Nanobody substitutions against a TerB family tellurite resistance protein

The starting design is a 117-residue nanobody modelled against a face built of helices and loops on a TerB family tellurite resistance protein from Candidatus Hydrogenedentes (possibly a single domain of it). All structures and outcomes here come from computation, with no experiment behind them.

Target: MLERLNRHEQRCLMELLVYLTRADHTVMEAKREMLREYSELLEVELDSLDKTLTPEEVVPQFQSPASRVIVLQELFRLARLDGNFTIIEQSVLLDIASMMGFPMELVQKIETWVVDGLEWTLRGEDLLDEAAHTILRKA

Starting nanobody: QVQLVESGGGLVQAGGSLRLSCAASGITISGYFMAWYRQDPGKQRALVARIISDDYIRYDDSVKGRFTISRDNAKNTVHLQMNSLKPEDTAVYYCNAFSYSERKKYWGQGTQVTVSS

This is the structural model for those sequences.
Amino acid sequence: MLERLNRHEQRCLMELLVYLTRADHTVMEAKREMLREYSELLEVELDSLDKTLTPEEVVPQFQSPASRVIVLQELFRLARLDGNFTIIEQSVLLDIASMMGFPMELVQKIETWVVDGLEWTLRGEDLLDEAAHTILRKA
Amino acid sequence: QVQLVESGGGLVQAGGSLRLSCAASGITISGYFMAWYRQDPGKQRALVARIISDDYIRYDDSVKGRFTISRDNAKNTVHLQMNSLKPEDTAVYYCNAFSYSERKKYWGQGTQVTVSS
Repeated sequence: MLERLNRHEQRCLMELLVYLTRADHTVMEAKREMLREYSELLEVELDSLDKTLTPEEVVPQFQSPASRVIVLQELFRLARLDGNFTIIEQSVLLDIASMMGFPMELVQKIETWVVDGLEWTLRGEDLLDEAAHTILRKA
Repeated sequence: QVQLVESGGGLVQAGGSLRLSCAASGITISGYFMAWYRQDPGKQRALVARIISDDYIRYDDSVKGRFTISRDNAKNTVHLQMNSLKPEDTAVYYCNAFSYSERKKYWGQGTQVTVSS
């Protein structure tokens, strides 16, 4: 889905991802490696970002409903990927969603989709374990 | 060194209850997907319950409504409340921790649950 964002939007997404992790210092170190994975995926250097930017300044850069959905999906994914979703992170995400014009019902659908995707990935890991005990075994 | 230690298993009559506990050290459980699996003799471990987040929990269909997974982040423990137990719930139960970024699972040694008719 990230390929549907243009280069400027990908940079703006990276700004919001960094903002989210910095908003709650208790998760900042734990999520640093995930943030580096996004930096590599989006080809945006963390040191090149303007850390003084606020969501109010960045959100208007997403001018399509599709880009706003994708951004919110990725923000929820970062917040929940390690299983540690804090009240501060939730507050920041709800503020960003409000700035983007999302009604709460649609925010909830987007979040549910993200959590279902994480569960799907976890079930995939279970399949890897099953295969390790079933095929190509080394006695 | 990551260590998960299960306790609370035992022998119980059908219709009874047990509460399993998993004490974690070497990790902070709030940063992991915590789960309970079961293993029958000669079979692979199967998911029983998983915490995706405190507000998003998944159960195997056979235990839904009878078992409750929870965690206590302050004590770094995970629990499985097992109610209305049936003989088919007899298995070794394992605590599991998974980190998506590490792609690594940690396992406890297991605790035996035996439900008599």

Residues are numbered sequentially along each chain, without an antibody numbering scheme. The binder's CDR1 lies against the target loop from D82 to N84, with F33 also reaching target L122. CDR2 sits over target R80 and the helical stretch around V115, D116 and E119. CDR3 runs from target L81 to the acidic E125, D126 and D129, and framework residues Y37 and Q44 add contacts toward that end.

(1) I to V at position 52 with D to E at position 55 scores far below the starting design. Originally, binder I52 rests on target V115 and E119, while binder D55 forms a salt bridge with target R80 near the like-charged E111. The candidate cannot be placed reliably, so its contacts offer no explanation.

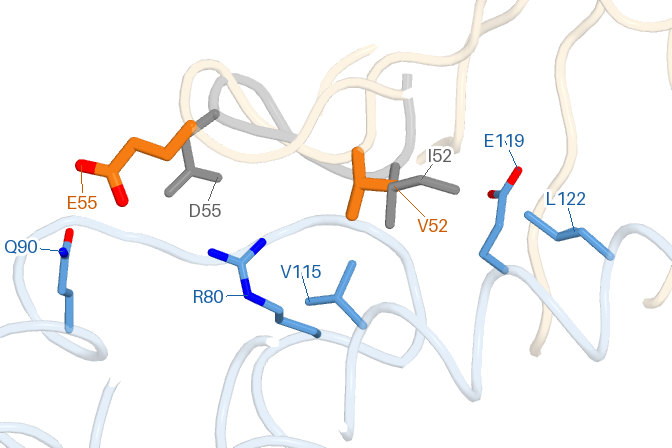
Positions 52 (I to V) and 55 (D to E) near target R80, V115 and E119, with old side chains gray, new ones orange and target residues blue. Here and below, any dashes link polar atoms that lie close in one sampled model; only those that persist from model to model count as bonds in the text.

(2) R to Q at position 50 and Y to R at position 56 together score below the starting design. Binder R56 trades a hydrogen bond to target D116 for salt bridges with D116 and E119. Neutral Q50, however, gives up the salt bridge to target D126 and only grazes L122, and binder Y37 also loses D126. These losses may outweigh the new charge pairs.

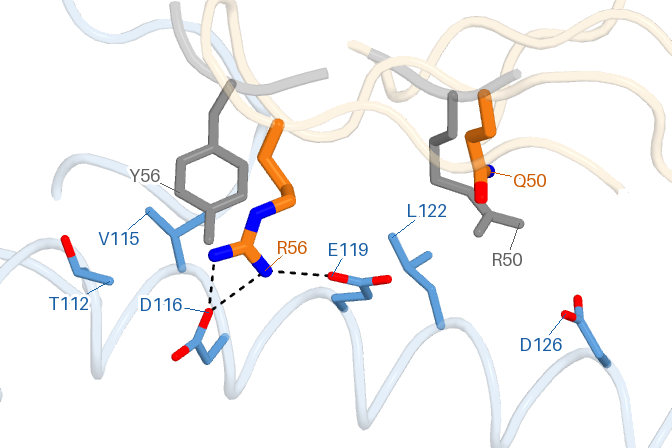
R to Q at position 50 and Y to R at position 56, with target D116, E119, L122 and D126.

(3) With S to Y at position 53 and Y to V at position 56, the design scores below the start. The substitutions replace the binder's serine that hydrogen-bonds to target R80 and its tyrosine that contacts target V115 and D116. No dependable binding mode emerges to show which change matters.

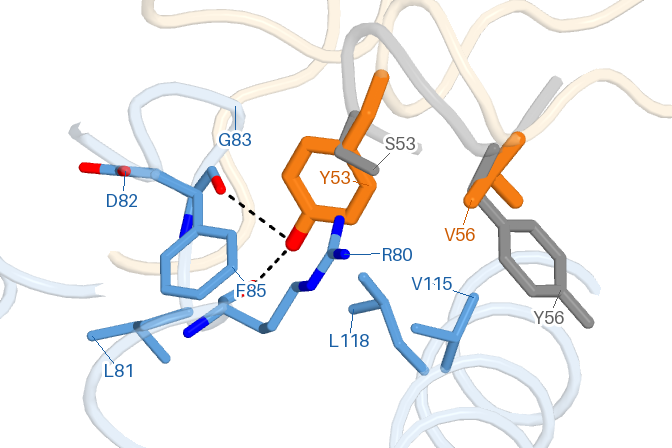
S to Y at position 53 and Y to V at position 56, beside target R80, G83 and V115.

(4) Y to K at position 56 plus Y to G at position 59 scores above the starting design and becomes the best design so far. Binder K56 loses the hydrogen bond to target D116 but lies along R80, E111 and V115. Binder Y59 had no consistent contact, whereas G59 makes a backbone hydrogen bond to target R123. The salt bridge to target E119 passes from binder R58 to R50. Either substitution could be responsible.

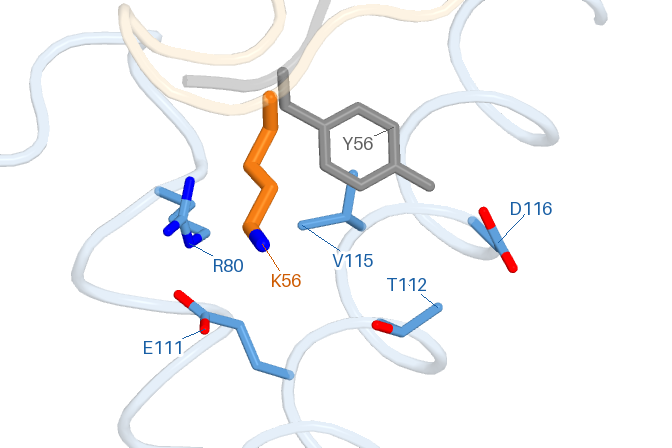
Y to K at position 56, among target R80, E111, V115 and D116.

(5) K to Y at position 56 and R to Y at position 58 score above candidate 4, and both carry forward. The binder's restored Y56 now packs against target R80, E111, T112 and V115 and hydrogen-bonds to T112. Binder Y58 replaces a salt bridge to target D116 with hydrogen bonds to its side chain and backbone, and covers V115 through to D116 and E119. Two broad rings plausibly suit this helix surface. Binder D55 leaves both its partner, target R80, and the repelling E111.

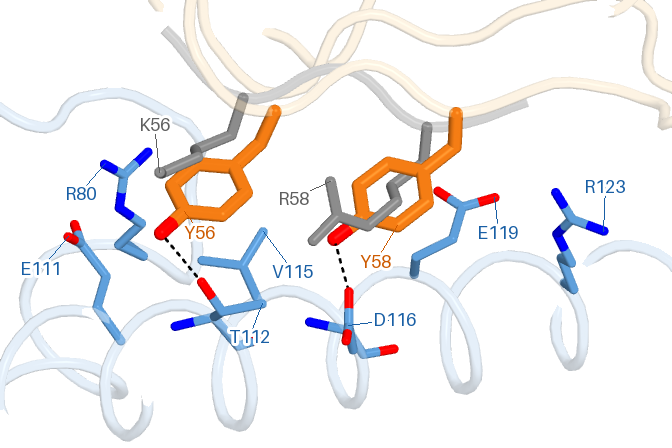
K to Y at position 56 and R to Y at position 58, against target T112, V115, D116 and E119.

(6) The pairing of G to I at position 31 and S to N at position 101 scores above candidate 5 and is kept. Both original binder residues only skim the target. I31 now packs against target M28 and N84, while N101 meets target M28 and hydrogen-bonds to the backbone of A30. The larger side chains seem to extend the interface onto M28, though their contributions cannot be separated.

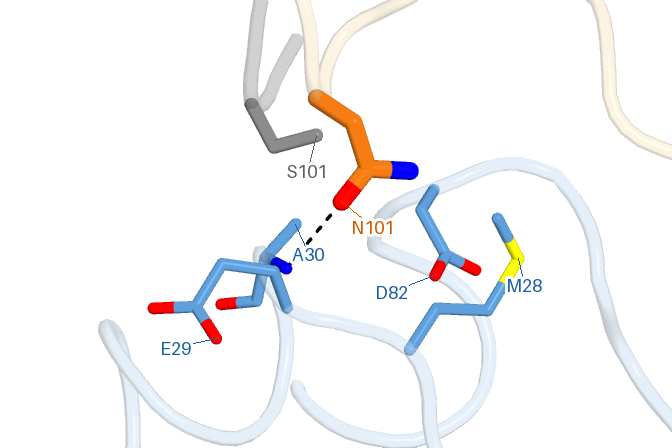
S to N at position 101, near target M28, E29, A30 and D82.

(7) F to R at position 33 with Y to F at position 58 scores far below candidate 6. Binder R33 still reaches target L118 and L122, but swaps the ring's packing on D82 and G83 for hydrogen bonds to the R80 and L81 backbone. Binder F58 keeps its packing and loses its hydrogen bonds to target D116. Binder I52 also slips off target V115 and L118. A charge beside the two target leucines may be costly.

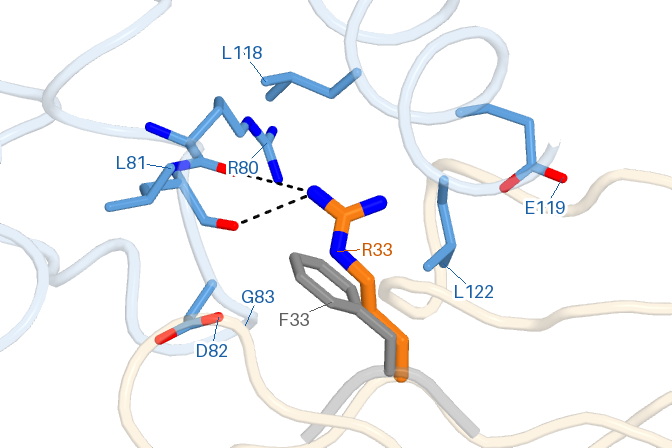
F to R at position 33, between target R80 to G83 and L118 and L122.

(8) Changing S to G at position 53 and N to D at position 101 leaves the design scoring far below candidate 6. Glycine has no hydroxyl for target R80, and aspartate cannot donate a side-chain hydrogen bond as asparagine can. It would also bring negative charge near target E29 and D82. These explanations are tentative, because the modelled placement is uncertain.

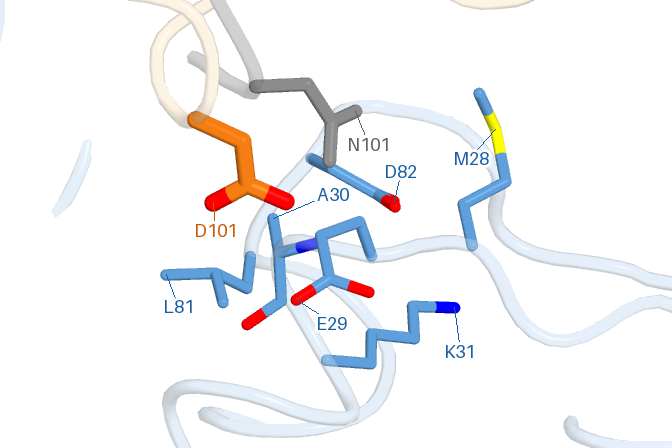
N to D at position 101, laid onto the earlier design's pose, near target M28, E29, A30 and D82.

(9) F to V at position 33 and Y to R at position 58 also score far below candidate 6. The binder loses two aromatic rings, one spanning target D82, G83, L118 and L122, the other covering target V115, D116 and E119. Reduced packing is a reasonable guess, but there is no trustworthy arrangement from which to read new contacts.

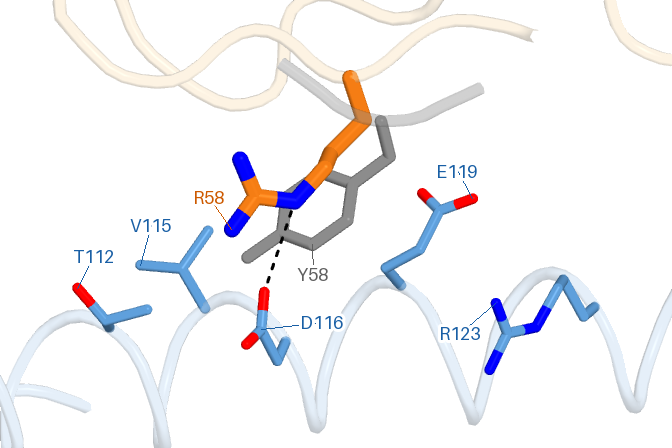
Y to R at position 58, near target V115, D116 and E119.

(10) G to P at position 59 with Y to R at position 100 scores above candidate 6 and takes over as the best design so far. Binder P59, like the glycine, only brushes target R123. Binder R100 keeps the tyrosine's packing on target L81, gives up D82 and adds a hydrogen bond to the L81 backbone. Elsewhere, binder D60 gains a salt bridge with target R123 and binder I52 reaches target L122. Proline may help indirectly by stiffening the backbone beside D60, but neither substitution is tested alone.

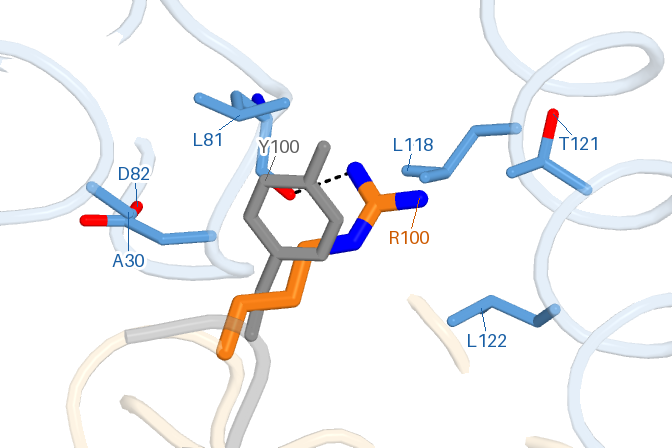
Y to R at position 100, with target L81, D82, L118 and L122.

(11) P to D at position 59 and N to L at position 101 score below candidate 10. In that design, binder N101 packs on target M28 and D82 and hydrogen-bonds to D82 and the backbone of E29 and A30. Leucine touches target A30 and L81, but its side chain cannot hydrogen-bond, which probably counts against it. Binder D59 makes as little contact as proline, and the salt bridge from binder D60 to target R123 disappears.

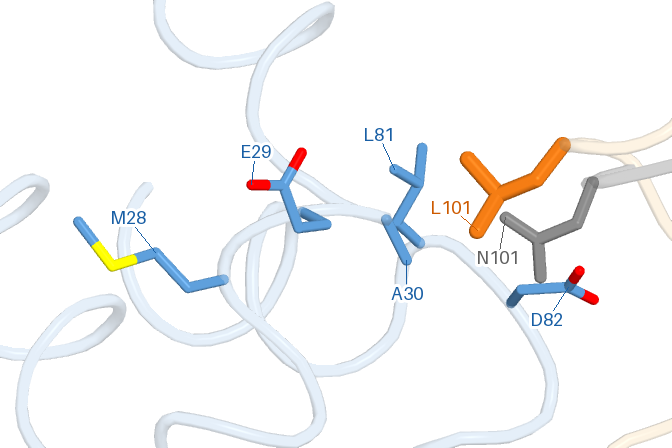
N to L at position 101, beside target M28, A30, L81 and D82.

(12) The candidate with I to H at position 52 and N to M at position 101 scores far below candidate 10. Binder H52 gains a hydrogen bond to target E119 but loses L122, and a polar ring may sit poorly by target V115 and L118. Binder M101 holds no lasting contact, so the asparagine's whole network is gone. Binder D60 and R100 lose their salt bridge and hydrogen bond, respectively.

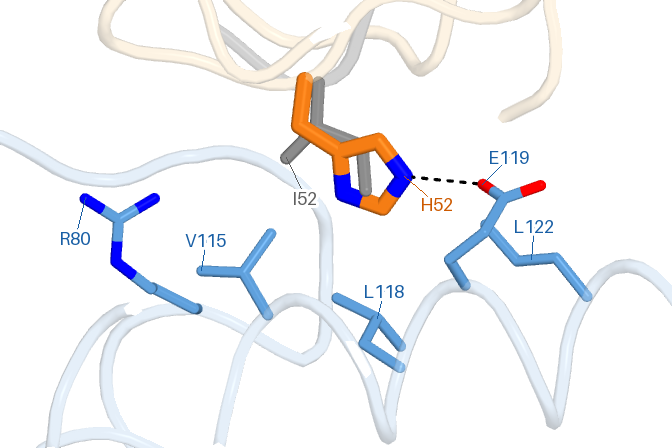
I to H at position 52, among target V115, L118, E119 and L122.

(13) F to Y at position 33 combined with R to Q at position 100 scores below candidate 10. Binder Y33 keeps all of the phenylalanine's packing and adds hydrogen bonds to the target backbone at R80, L81 and G83. Binder Q100 lets go of target L81 and touches only D82. That loss may explain the drop, or the added hydroxyl may cost more to bury than its bonds return.

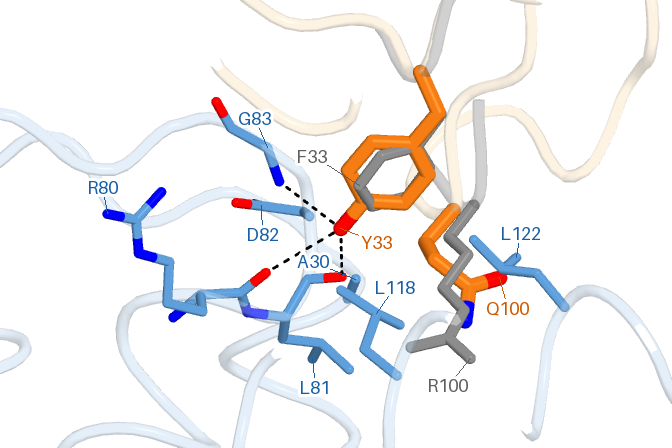
F to Y at position 33 and R to Q at position 100, near target L81, D82, G83 and L122.

(14) Y to F at position 58 and F to Y at position 98 score about level with candidate 10, which stays the best design so far. Binder F58 retains its packing without the hydrogen bonds to target D116, while binder Y98 stays on target L122 and gains one to E125. Unless the changes cancel, the ring at 58 matters more than its hydroxyl. That would point to R33 as the likelier problem in candidate 7.

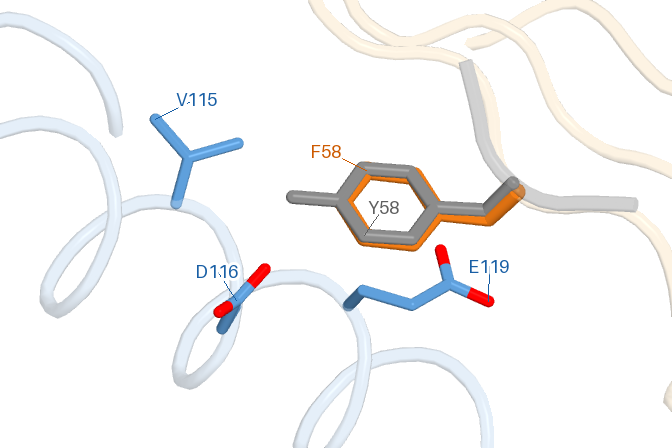
Y to F at position 58, over target V115, D116 and E119.

(15) With S to H at position 53 and Y to H at position 58, the design scores far below candidate 10. Binder H53 preserves the hydrogen bond to target R80 and adds packing on R80, G83 and F85. Binder H58, however, has no stable contact, and binder Y56 loses its hydrogen bonds to target T112. The extra bulk at 53 may displace CDR2, or the smaller, more polar ring at 58 may fail to hold the helix.

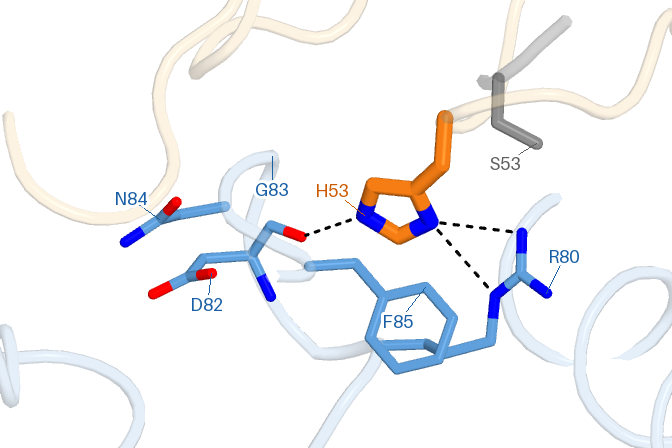
S to H at position 53, beside target R80, G83 and F85.

(16) I to T at position 52 plus S to N at position 53 scores far below candidate 10. Of the isoleucine's four target partners, binder T52 keeps only a glancing contact with V115. Binder N53 moves from target R80 to G83, and binder Y56 loses target E111 and its hydrogen bonds to T112. A new salt bridge from binder D54 to target R80 apparently cannot make up for the loosened CDR2.

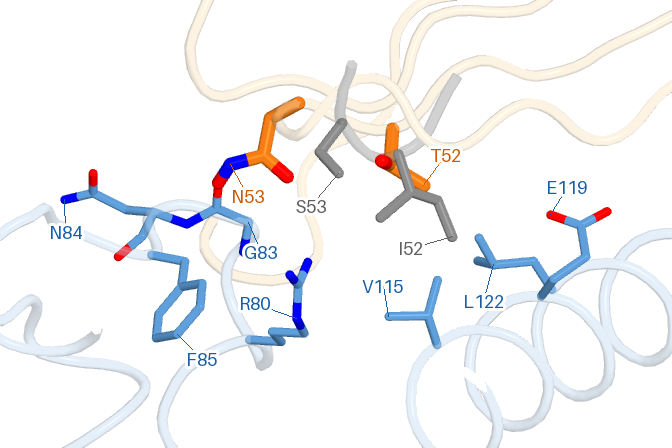
I to T at position 52 and S to N at position 53, with target R80, G83, V115 and L122.

(17) F to V at position 33 and R to K at position 103 score below candidate 10. Binder V33 touches only target D82, giving up G83, L118 and L122. Binder K103 still forms a salt bridge, now with target E37 instead of E33. Since the charge pairing survives, the lost ring is the likelier cause.

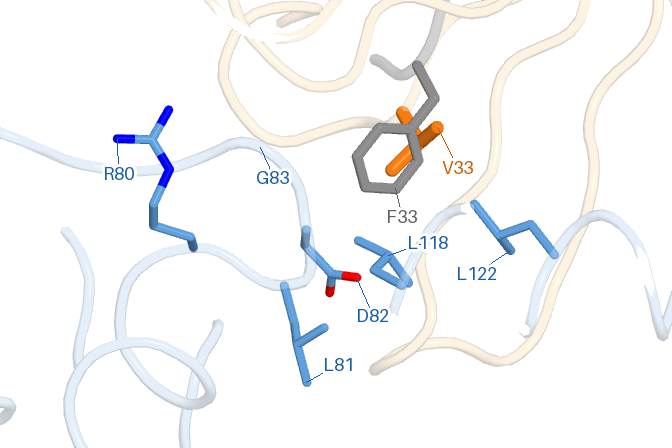
F to V at position 33, near target D82, G83, L118 and L122.

Candidate 10 is the best design overall. It scores far above the start and has a confidently predicted interface. It differs by G to I at position 31, R to Y at 58, Y to P at 59, Y to R at 100 and S to N at 101.

Final nanobody: QVQLVESGGGLVQAGGSLRLSCAASGITISIYFMAWYRQDPGKQRALVARIISDDYIYPDDSVKGRFTISRDNAKNTVHLQMNSLKPEDTAVYYCNAFSRNERKKYWGQGTQVTVSS

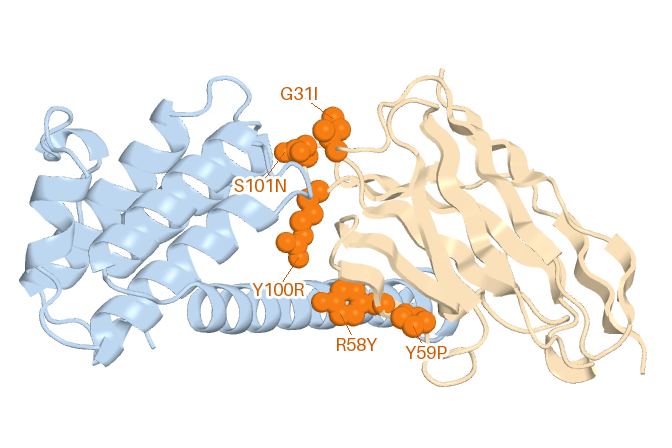
The whole final complex, with the target pale blue, the binder pale orange and side chains that differ from the start as orange spheres.

The predictions favor a nonpolar center on the binder, with F33 and I52 covering target V115, L118, L122 and the D82 to G83 loop. Beside it they favor a small hydroxyl side chain at 53 for target R80, tyrosine at 56 for T112, and tyrosine or perhaps phenylalanine at 58 over V115, D116 and E119. Toward target M28 and L81, they favor the binder's nonpolar I31, long hydrogen-bonding R100 and neutral amide N101. Complementary charges complete the interface: binder R50 pairs with target E119, D60 (next to P59) with R123, R103 with E33, and K105 with D126 and D129.

Because every candidate changes two positions, these preferences are inferences. The predictions argue against smaller or more polar residues at binder positions 33 and 52, against replacing S53, against arginine or histidine at 58, and against acidic or greasy side chains at 101. They also give little reason to add a hydrogen bond or salt bridge where it costs the packing around it.